The target was a TIGR02647 family protein from Parachlamydiaceae bacterium, possibly a single domain of it. Its site was a largely helical surface, with a hydrophobic middle bordered by charged and polar side chains. The binder was a 94-residue minibinder. All structures and binding effects described here were computational predictions, and none came from experiment.

Target sequence: MGNKSHTKDEKLMVCLYETALEANDVHAQFSRYDIGGKIGLHPKGIDTICVLLLQANFIKKGDQDKILLTKNGEELVHRLLRE

Starting binder sequence: MSVKEELKKLLEDLEEYVEDGSINHKELWTQLTKLAKAANKSGDEKVIELVQDLMIEVYLFSRRLRRGKGSEEEDKKEAKEVAKQIKKVLEALD

Computed backbone of the complex, before any changes:
């Protein structure tokens, strides 16, 4: 899923990307708590990380509690996976 | 602050890093968010696109420093490269 060298924010973005690929729709929205739960985060930690990623414009809000990667976030994930 | 002011601040921090090898990655996060806000507030699609490309490079530089895998010389070389990209964006905004 992620490895030990990825930070929690990086794990969240990678998990979001991989989940969207599994759904065959890279623009699909997912509950931030479903994504964060997959990588073992508590809701408070998920909220904190999402604030940072939204501020940096690597994710954007969907409906309700959902999130999706921005174009910038997708590019960053591609760079992360090549390392 | 304006996009230009945010870019100049980031450039100063990178040049200071090249000089003495110190960096505060929390400050880089703060600068990234301020730069994103300034670009979005400008409403200028070209400015937004230029800034977005740069933000990825700054993030990856910050990540390189956090992971500590590079030598000091390699890290300073990367900082110089990011600084060059910032200067090019500043010139494009003239």

In the starting model, Trp29 and Thr33 on the binder's second helix rested against target Leu52 and Gln55. The third helix supplied the other contacts. Binder Gln52, Met55 and Ile56 lay around target Ala56, Asn72 and Glu75, while binder Tyr59 sat against target Phe58 and Leu76 and hydrogen-bonded to Asp9 and Glu10. Binder Leu60 met target Leu76 and Arg79, and salt bridges linked binder Glu57, Arg63, Arg66 and Arg67 to the charged border. A script chose the substitutions, and each variant was built on the best design so far and compared with it.

A36V, in the binder's second helix, was predicted to impair binding. Ala36 had only grazed target Gln55, and valine brushed both Gln55 and Ala56 without packing firmly on either. The branched side chain, less suited to a helix than alanine, may have added bulk for little return. The starting design was retained.

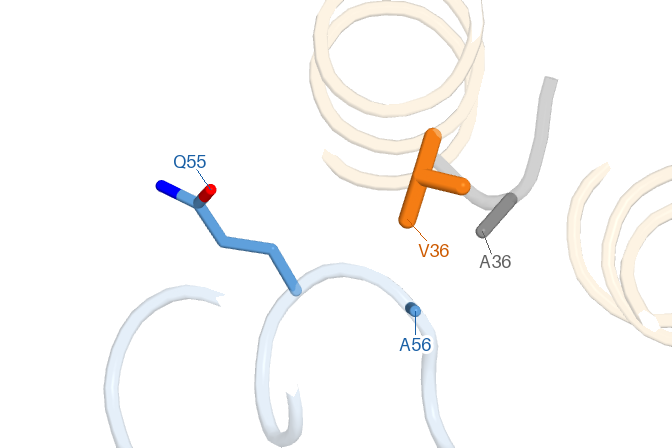
A36V beside target Gln55 and Ala56, with the old side chain in gray, the new one in orange and target residues in blue. These views use one predicted model apiece and draw its polar contacts as dashes; the discussion ignores those that don't recur across predictions.

Q52R, in the third helix, was predicted to improve binding. Gln52 had packed against target Asn72 and formed a hydrogen bond with it involving the backbone. Arginine also hydrogen-bonded to Asn72, but its longer side chain extended along target Lys71 and Glu75 as well. Nearby, binder Ile56 traded target Asn72 for Leu76, and binder Met55 and Leu60 lost some packing. The wider reach of arginine probably outweighed those losses, and this variant became the best design so far.

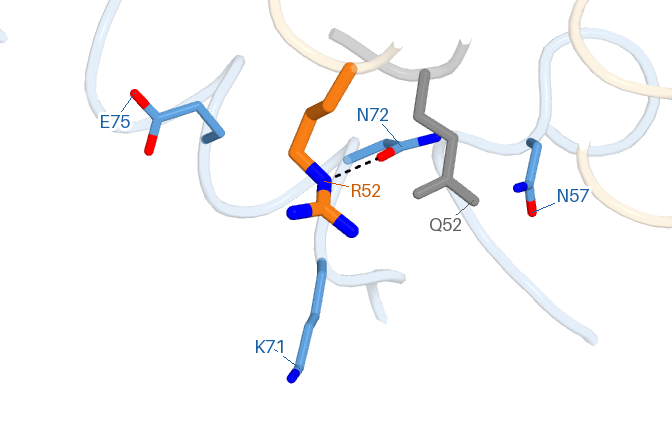
Q52R with target Asn57, Lys71, Asn72 and Glu75.

T33Q was predicted to impair binding severely. Thr33, in the second helix, had fitted against target Gln55, whereas glutamine left that partner and made only glancing contact with target Leu52. Binder Arg52 also came away from target Lys71, and binder Arg63 lost a hydrogen bond to the backbone of target Ser5. A long, flexible polar side chain seemed a poor replacement for a compact one here, and Thr33 stayed.

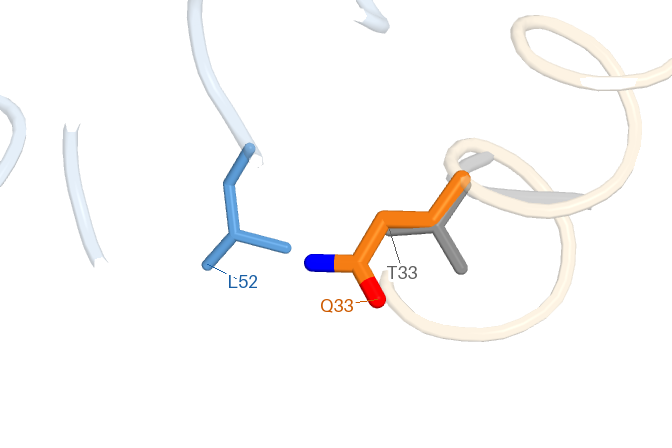
T33Q near target Leu52, with the old binder superimposed on the new pose.

With R52N, the predicted effect was to impair binding. Asparagine hydrogen-bonded to target Asn57 and made a backbone hydrogen bond with Asn72, but gave up arginine's packing along Lys71, Asn72 and Glu75. The packing of binder Met55, Ile56 and Leu60 reverted to its starting pattern. Together with the original glutamine, this suggested that hydrogen bonding alone did not replace the reach of arginine, which was kept.

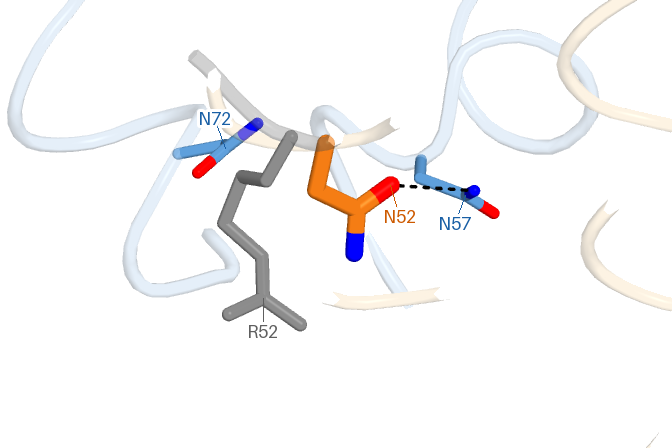
R52N with target Asn57 and Asn72, the old binder overlaid on the new pose.

The substitution T33V was predicted to improve binding. Both threonine and valine packed against target Gln55, so the contacts alone did not explain the gain. Valine has nearly the same shape, with a methyl in place of the hydroxyl, and may have preserved the fit while avoiding the cost of partly burying a polar group. Val33 joined Arg52 in the best design so far.

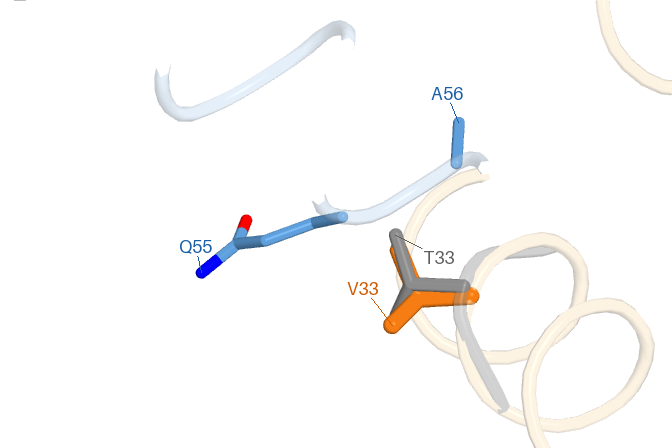
T33V next to target Gln55 and Ala56.

M55A, in the third helix, was predicted to impair binding by a wide margin. Met55 had made only light contact with target Ala56, Phe58 and Asn72, and alanine retained just a faint touch on Phe58. Binder Leu32 also lost its packing on target Ala56. Methionine may have filled space between the binder's helices and the target, supporting its neighbors more than its own contacts implied. It was left in place.

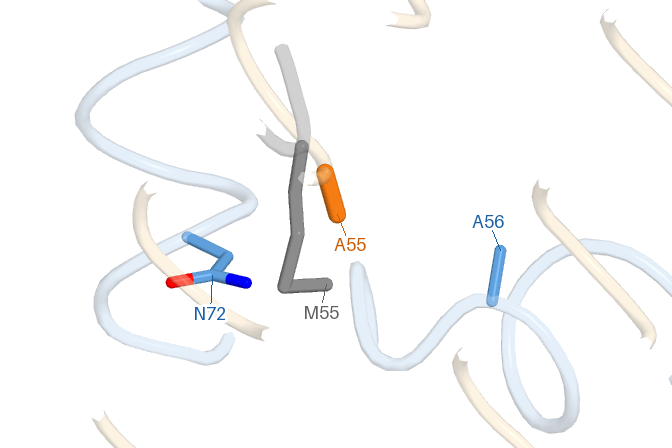
M55A with target Ala56 and Asn72.

R63K was predicted to leave binding essentially unchanged. Arg63, further along the third helix, had packed on target Thr7 and Glu10 and formed a salt bridge with Glu10. Lysine packed on Thr7, hydrogen-bonded to it and paired with target Asp9 instead, while binder Tyr59 lost its hydrogen bond to Glu10. This acidic patch apparently accepted either positive side chain. The substitution was not carried forward from this variant.

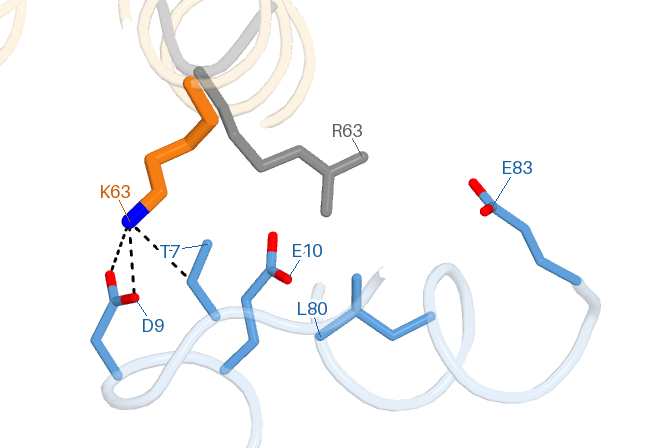
R63K among target Thr7, Asp9, Glu10, Leu80 and Glu83.

A variant combining A36N, Y59F and K69R was predicted to impair binding greatly. Ala36, which by then packed on target Ala56, became an asparagine that merely skimmed Ala56 and Asn57, and binder Leu32 lost Ala56 too. Phe59 stayed against target Phe58 and Leu76, but without the tyrosine hydroxyl it could not hydrogen-bond to Asp9 and Glu10, and it no longer packed on Glu10. Binder position 69, in a loop, had no lasting target contact with either residue. The changes at 36 and 59 were both plausible causes, and the variant was discarded.

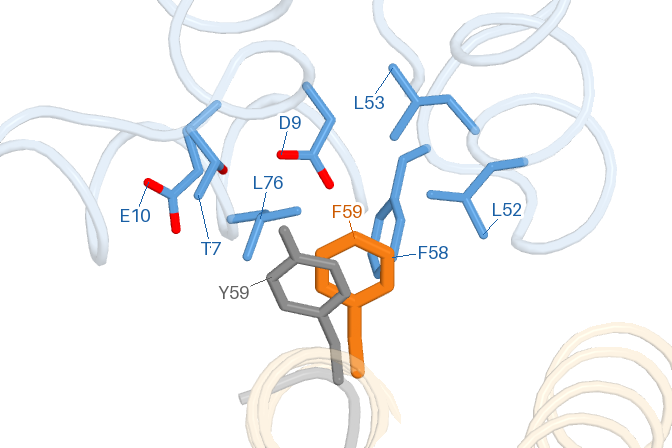
Y59F with target Thr7, Asp9, Glu10, Leu52, Leu53, Phe58 and Leu76.

Together, E57I, Y59F and R66S were predicted to impair binding substantially. Ile57 could not form the salt bridge that Glu57 had made with target Arg79, and scarcely reached it. Phe59 packed on target Glu10, Leu53, Phe58 and Leu76, but again lacked the hydrogen bonds to Asp9 and Glu10. Arg66 had held no stable contact in the best design so far, and serine only brushed target Thr7. Binder Arg63 switched its salt bridge from Glu10 to Asp9, and binder Ile56 and Leu60 gained packing. The added nonpolar contact seemingly failed to make up for the lost polar interactions, though no single substitution could be blamed. None was kept.

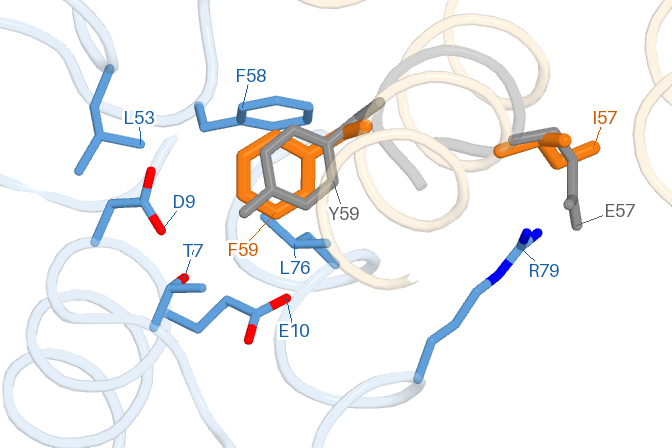
Y59F and E57I with target Asp9, Glu10, Leu53, Phe58, Leu76 and Arg79.

A36V, now made on the design carrying Val33 and Arg52, was predicted to impair binding sharply. Valine packed on target Ala56 just as alanine had, but binder Leu32 lost its contact with that same residue. Extra bulk at position 36 may have held the second helix slightly off the target. Valine had thus fared worse than alanine in both backgrounds, and Ala36 remained.

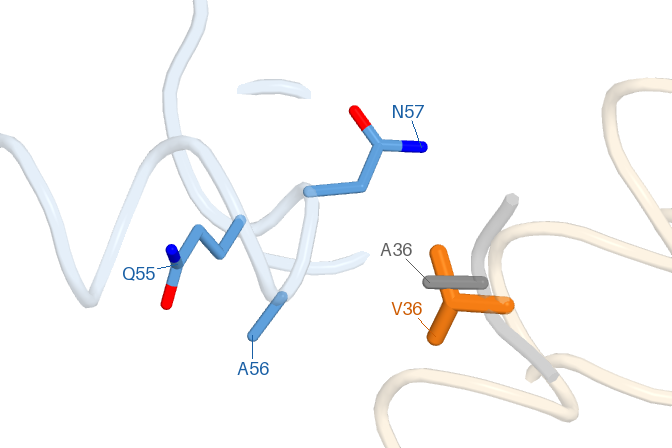
A36V beside target Gln55, Ala56 and Asn57.

The set W29K, V33T and A39V, all in the second helix, was predicted to impair binding heavily. Trp29 had covered target Leu52 and Ala56, while lysine abandoned them for a salt bridge with target Asp9. Thr33 still met target Gln55, and position 39 made no consistent target contact before or after. Binder Leu32 lost Ala56, and binder Arg52 lost both its packing on Lys71 and its hydrogen bond to Asn72, although binder Arg63 and Arg66 gained contacts. Removal of the aromatic ring was a likely contributor, but the set also undid the favorable valine at 33. It was dropped.

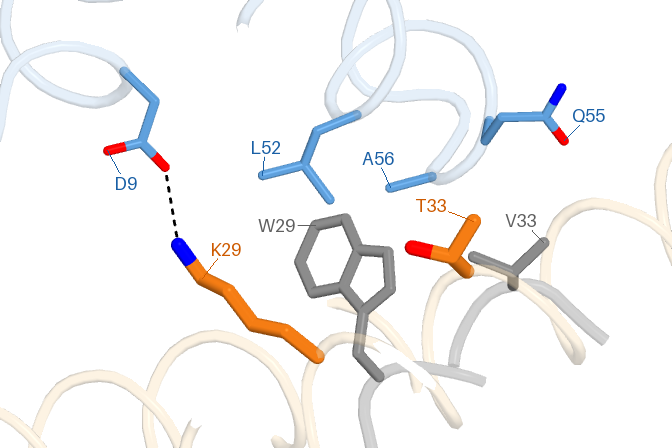
W29K and V33T with target Asp9, Leu52, Gln55 and Ala56.

On its own, W29R was predicted to impair binding to a large degree. Arginine kept the packing on target Leu52 but not on Ala56. Elsewhere, binder Leu60 gained contact with target Leu76, and binder Arg63 stopped packing on Glu10. A narrow, charged side chain was probably a poor substitute for a broad ring over this nonpolar surface, a reading that also fitted the lysine variant. Trp29 was retained.

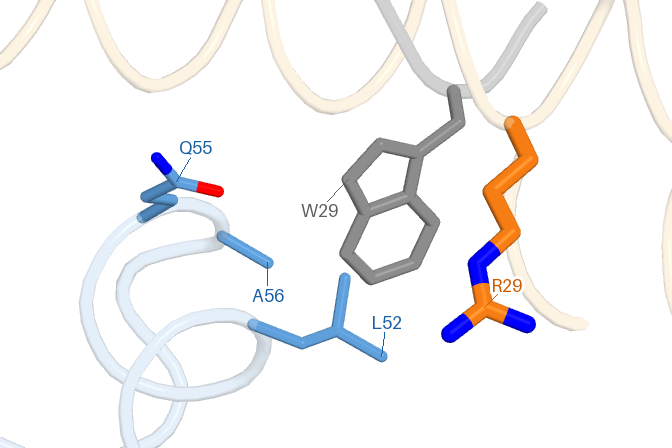
W29R near target Leu52, Gln55 and Ala56.

D53G, S62H and R63K, all in the third helix, were jointly predicted to improve binding. Lys63 again replaced arginine's contacts with target Glu10 by a salt bridge to Asp9, and both packed on and hydrogen-bonded to target Thr7. Positions 53 and 62 had no persistent target contacts with either their old or their new residues. Since R63K alone had been neutral, the gain presumably depended on one or both of the other substitutions, perhaps in combination with it, but the contacts did not reveal how. All three entered the best design so far.

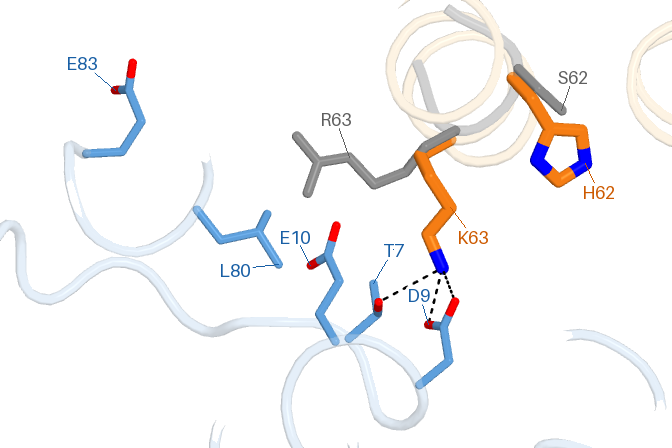
R63K and S62H with target Thr7, Asp9, Glu10, Leu80 and Glu83.

The combination of A36V, N40R and Y59I was predicted to impair binding drastically. Beforehand, Ala36 had packed on target Ala56, Asn40 had lightly touched target Asn57, and Tyr59 had hydrogen-bonded to target Asp9 while resting on Glu10, Phe58 and Leu76. The variant could not be placed on the target with confidence, so its new contacts were unknown. It included the previously unfavorable Val36 and removed both the ring and the hydroxyl at 59, either of which might have contributed. It was set aside.

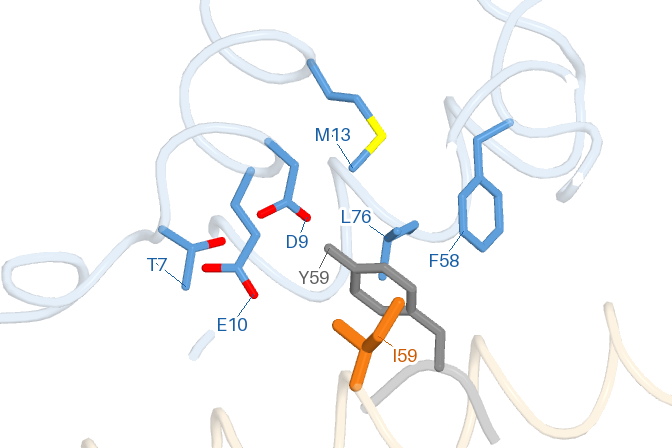
Y59I with target Thr7, Asp9, Glu10, Met13, Phe58 and Leu76.

A variant with V33T, I48E and E57D was predicted to have little net effect on binding. Thr33 still packed on target Gln55, and the shorter Asp57 preserved the salt bridge with target Arg79. Glu48, in the third helix, grazed target Asn72, where isoleucine had made no steady contact. New salt bridges joined binder Glu45 to target Lys71 and binder Lys63 to target Glu10, and binder Ile56 reached target Phe58. Against this, binder Leu32 and Tyr59 lost their packing on Ala56 and Glu10, respectively. The gains may have offset these losses and the return to threonine. The best design so far stood.

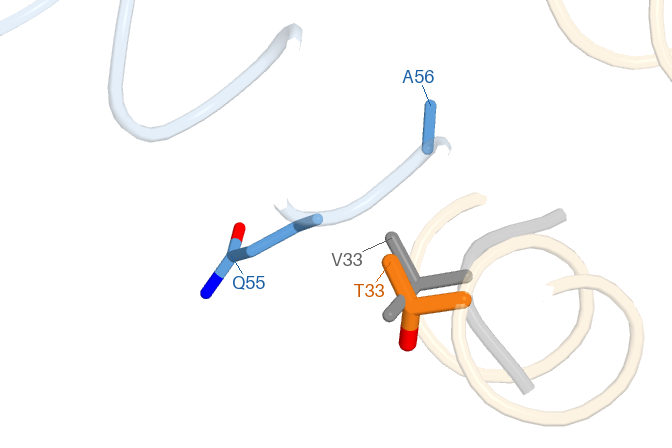
V33T beside target Gln55 and Ala56.

K69R by itself was predicted to make no appreciable difference to binding. Neither lysine nor arginine at this binder loop position held a contact with the target, and the charge was conserved. This suggested that the earlier setback from A36N, Y59F and K69R arose mainly at positions 36 or 59. Lys69 was kept.

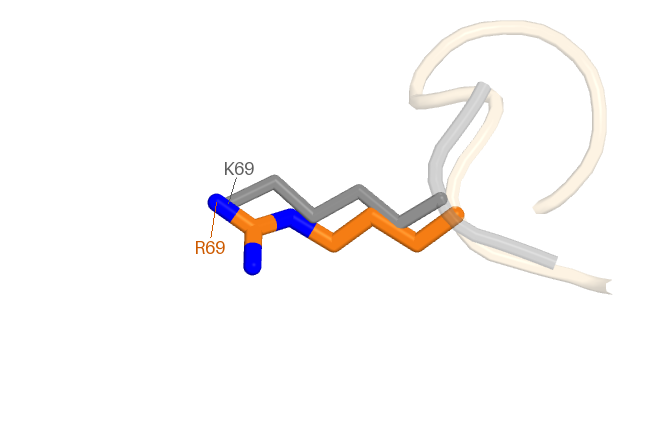
K69R, with no target residue near enough to be drawn.

The best design overall carried T33V, Q52R, D53G, S62H and R63K. Its interface was modelled with confidence, and it was predicted to bind far better than the starting design.

Final binder sequence: MSVKEELKKLLEDLEEYVEDGSINHKELWTQLVKLAKAANKSGDEKVIELVRGLMIEVYLFHKRLRRGKGSEEEDKKEAKEVAKQIKKVLEALD

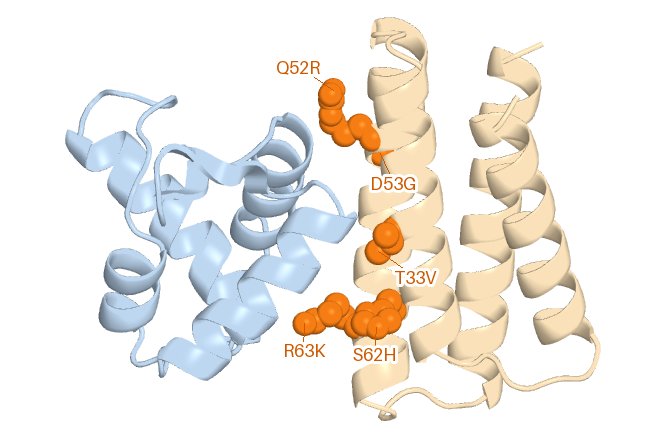
The whole final complex, with the target in pale blue, the binder in pale orange and side chains that differ from the start as orange spheres.

On the binder's second helix, the predictions favored a close, nonpolar fit to target Leu52, Gln55 and Ala56. This came from a broad aromatic ring at 29, a compact valine at 33 and a small alanine at 36, with Leu32 alongside. They disfavored a positive side chain at 29, glutamine at 33 and added bulk at 36.

On the third helix, the predictions favored a long arginine at 52 over shorter amides, to span target Lys71, Asn72 and Glu75, and methionine over alanine at 55. Ile56 and Leu60 supplied packing around target Leu76 and Arg79 but were never varied. Tyrosine at 59 appeared well suited to reach both the hydrophobic Phe58 and Leu76 and the acidic Asp9 of the target, and every variant that replaced it fared much worse, although each carried other substitutions too. At the border, the favored designs paired an acidic residue at binder position 57 with target Arg79, and placed lysine or arginine at 63 near target Thr7, Asp9 and Glu10, with binder Arg67 hydrogen-bonded to the backbone of target Ser5 in the final model. Overall, the predictions favored keeping these polar partners around a snug hydrophobic middle, and disfavored trading either kind of contact for the other.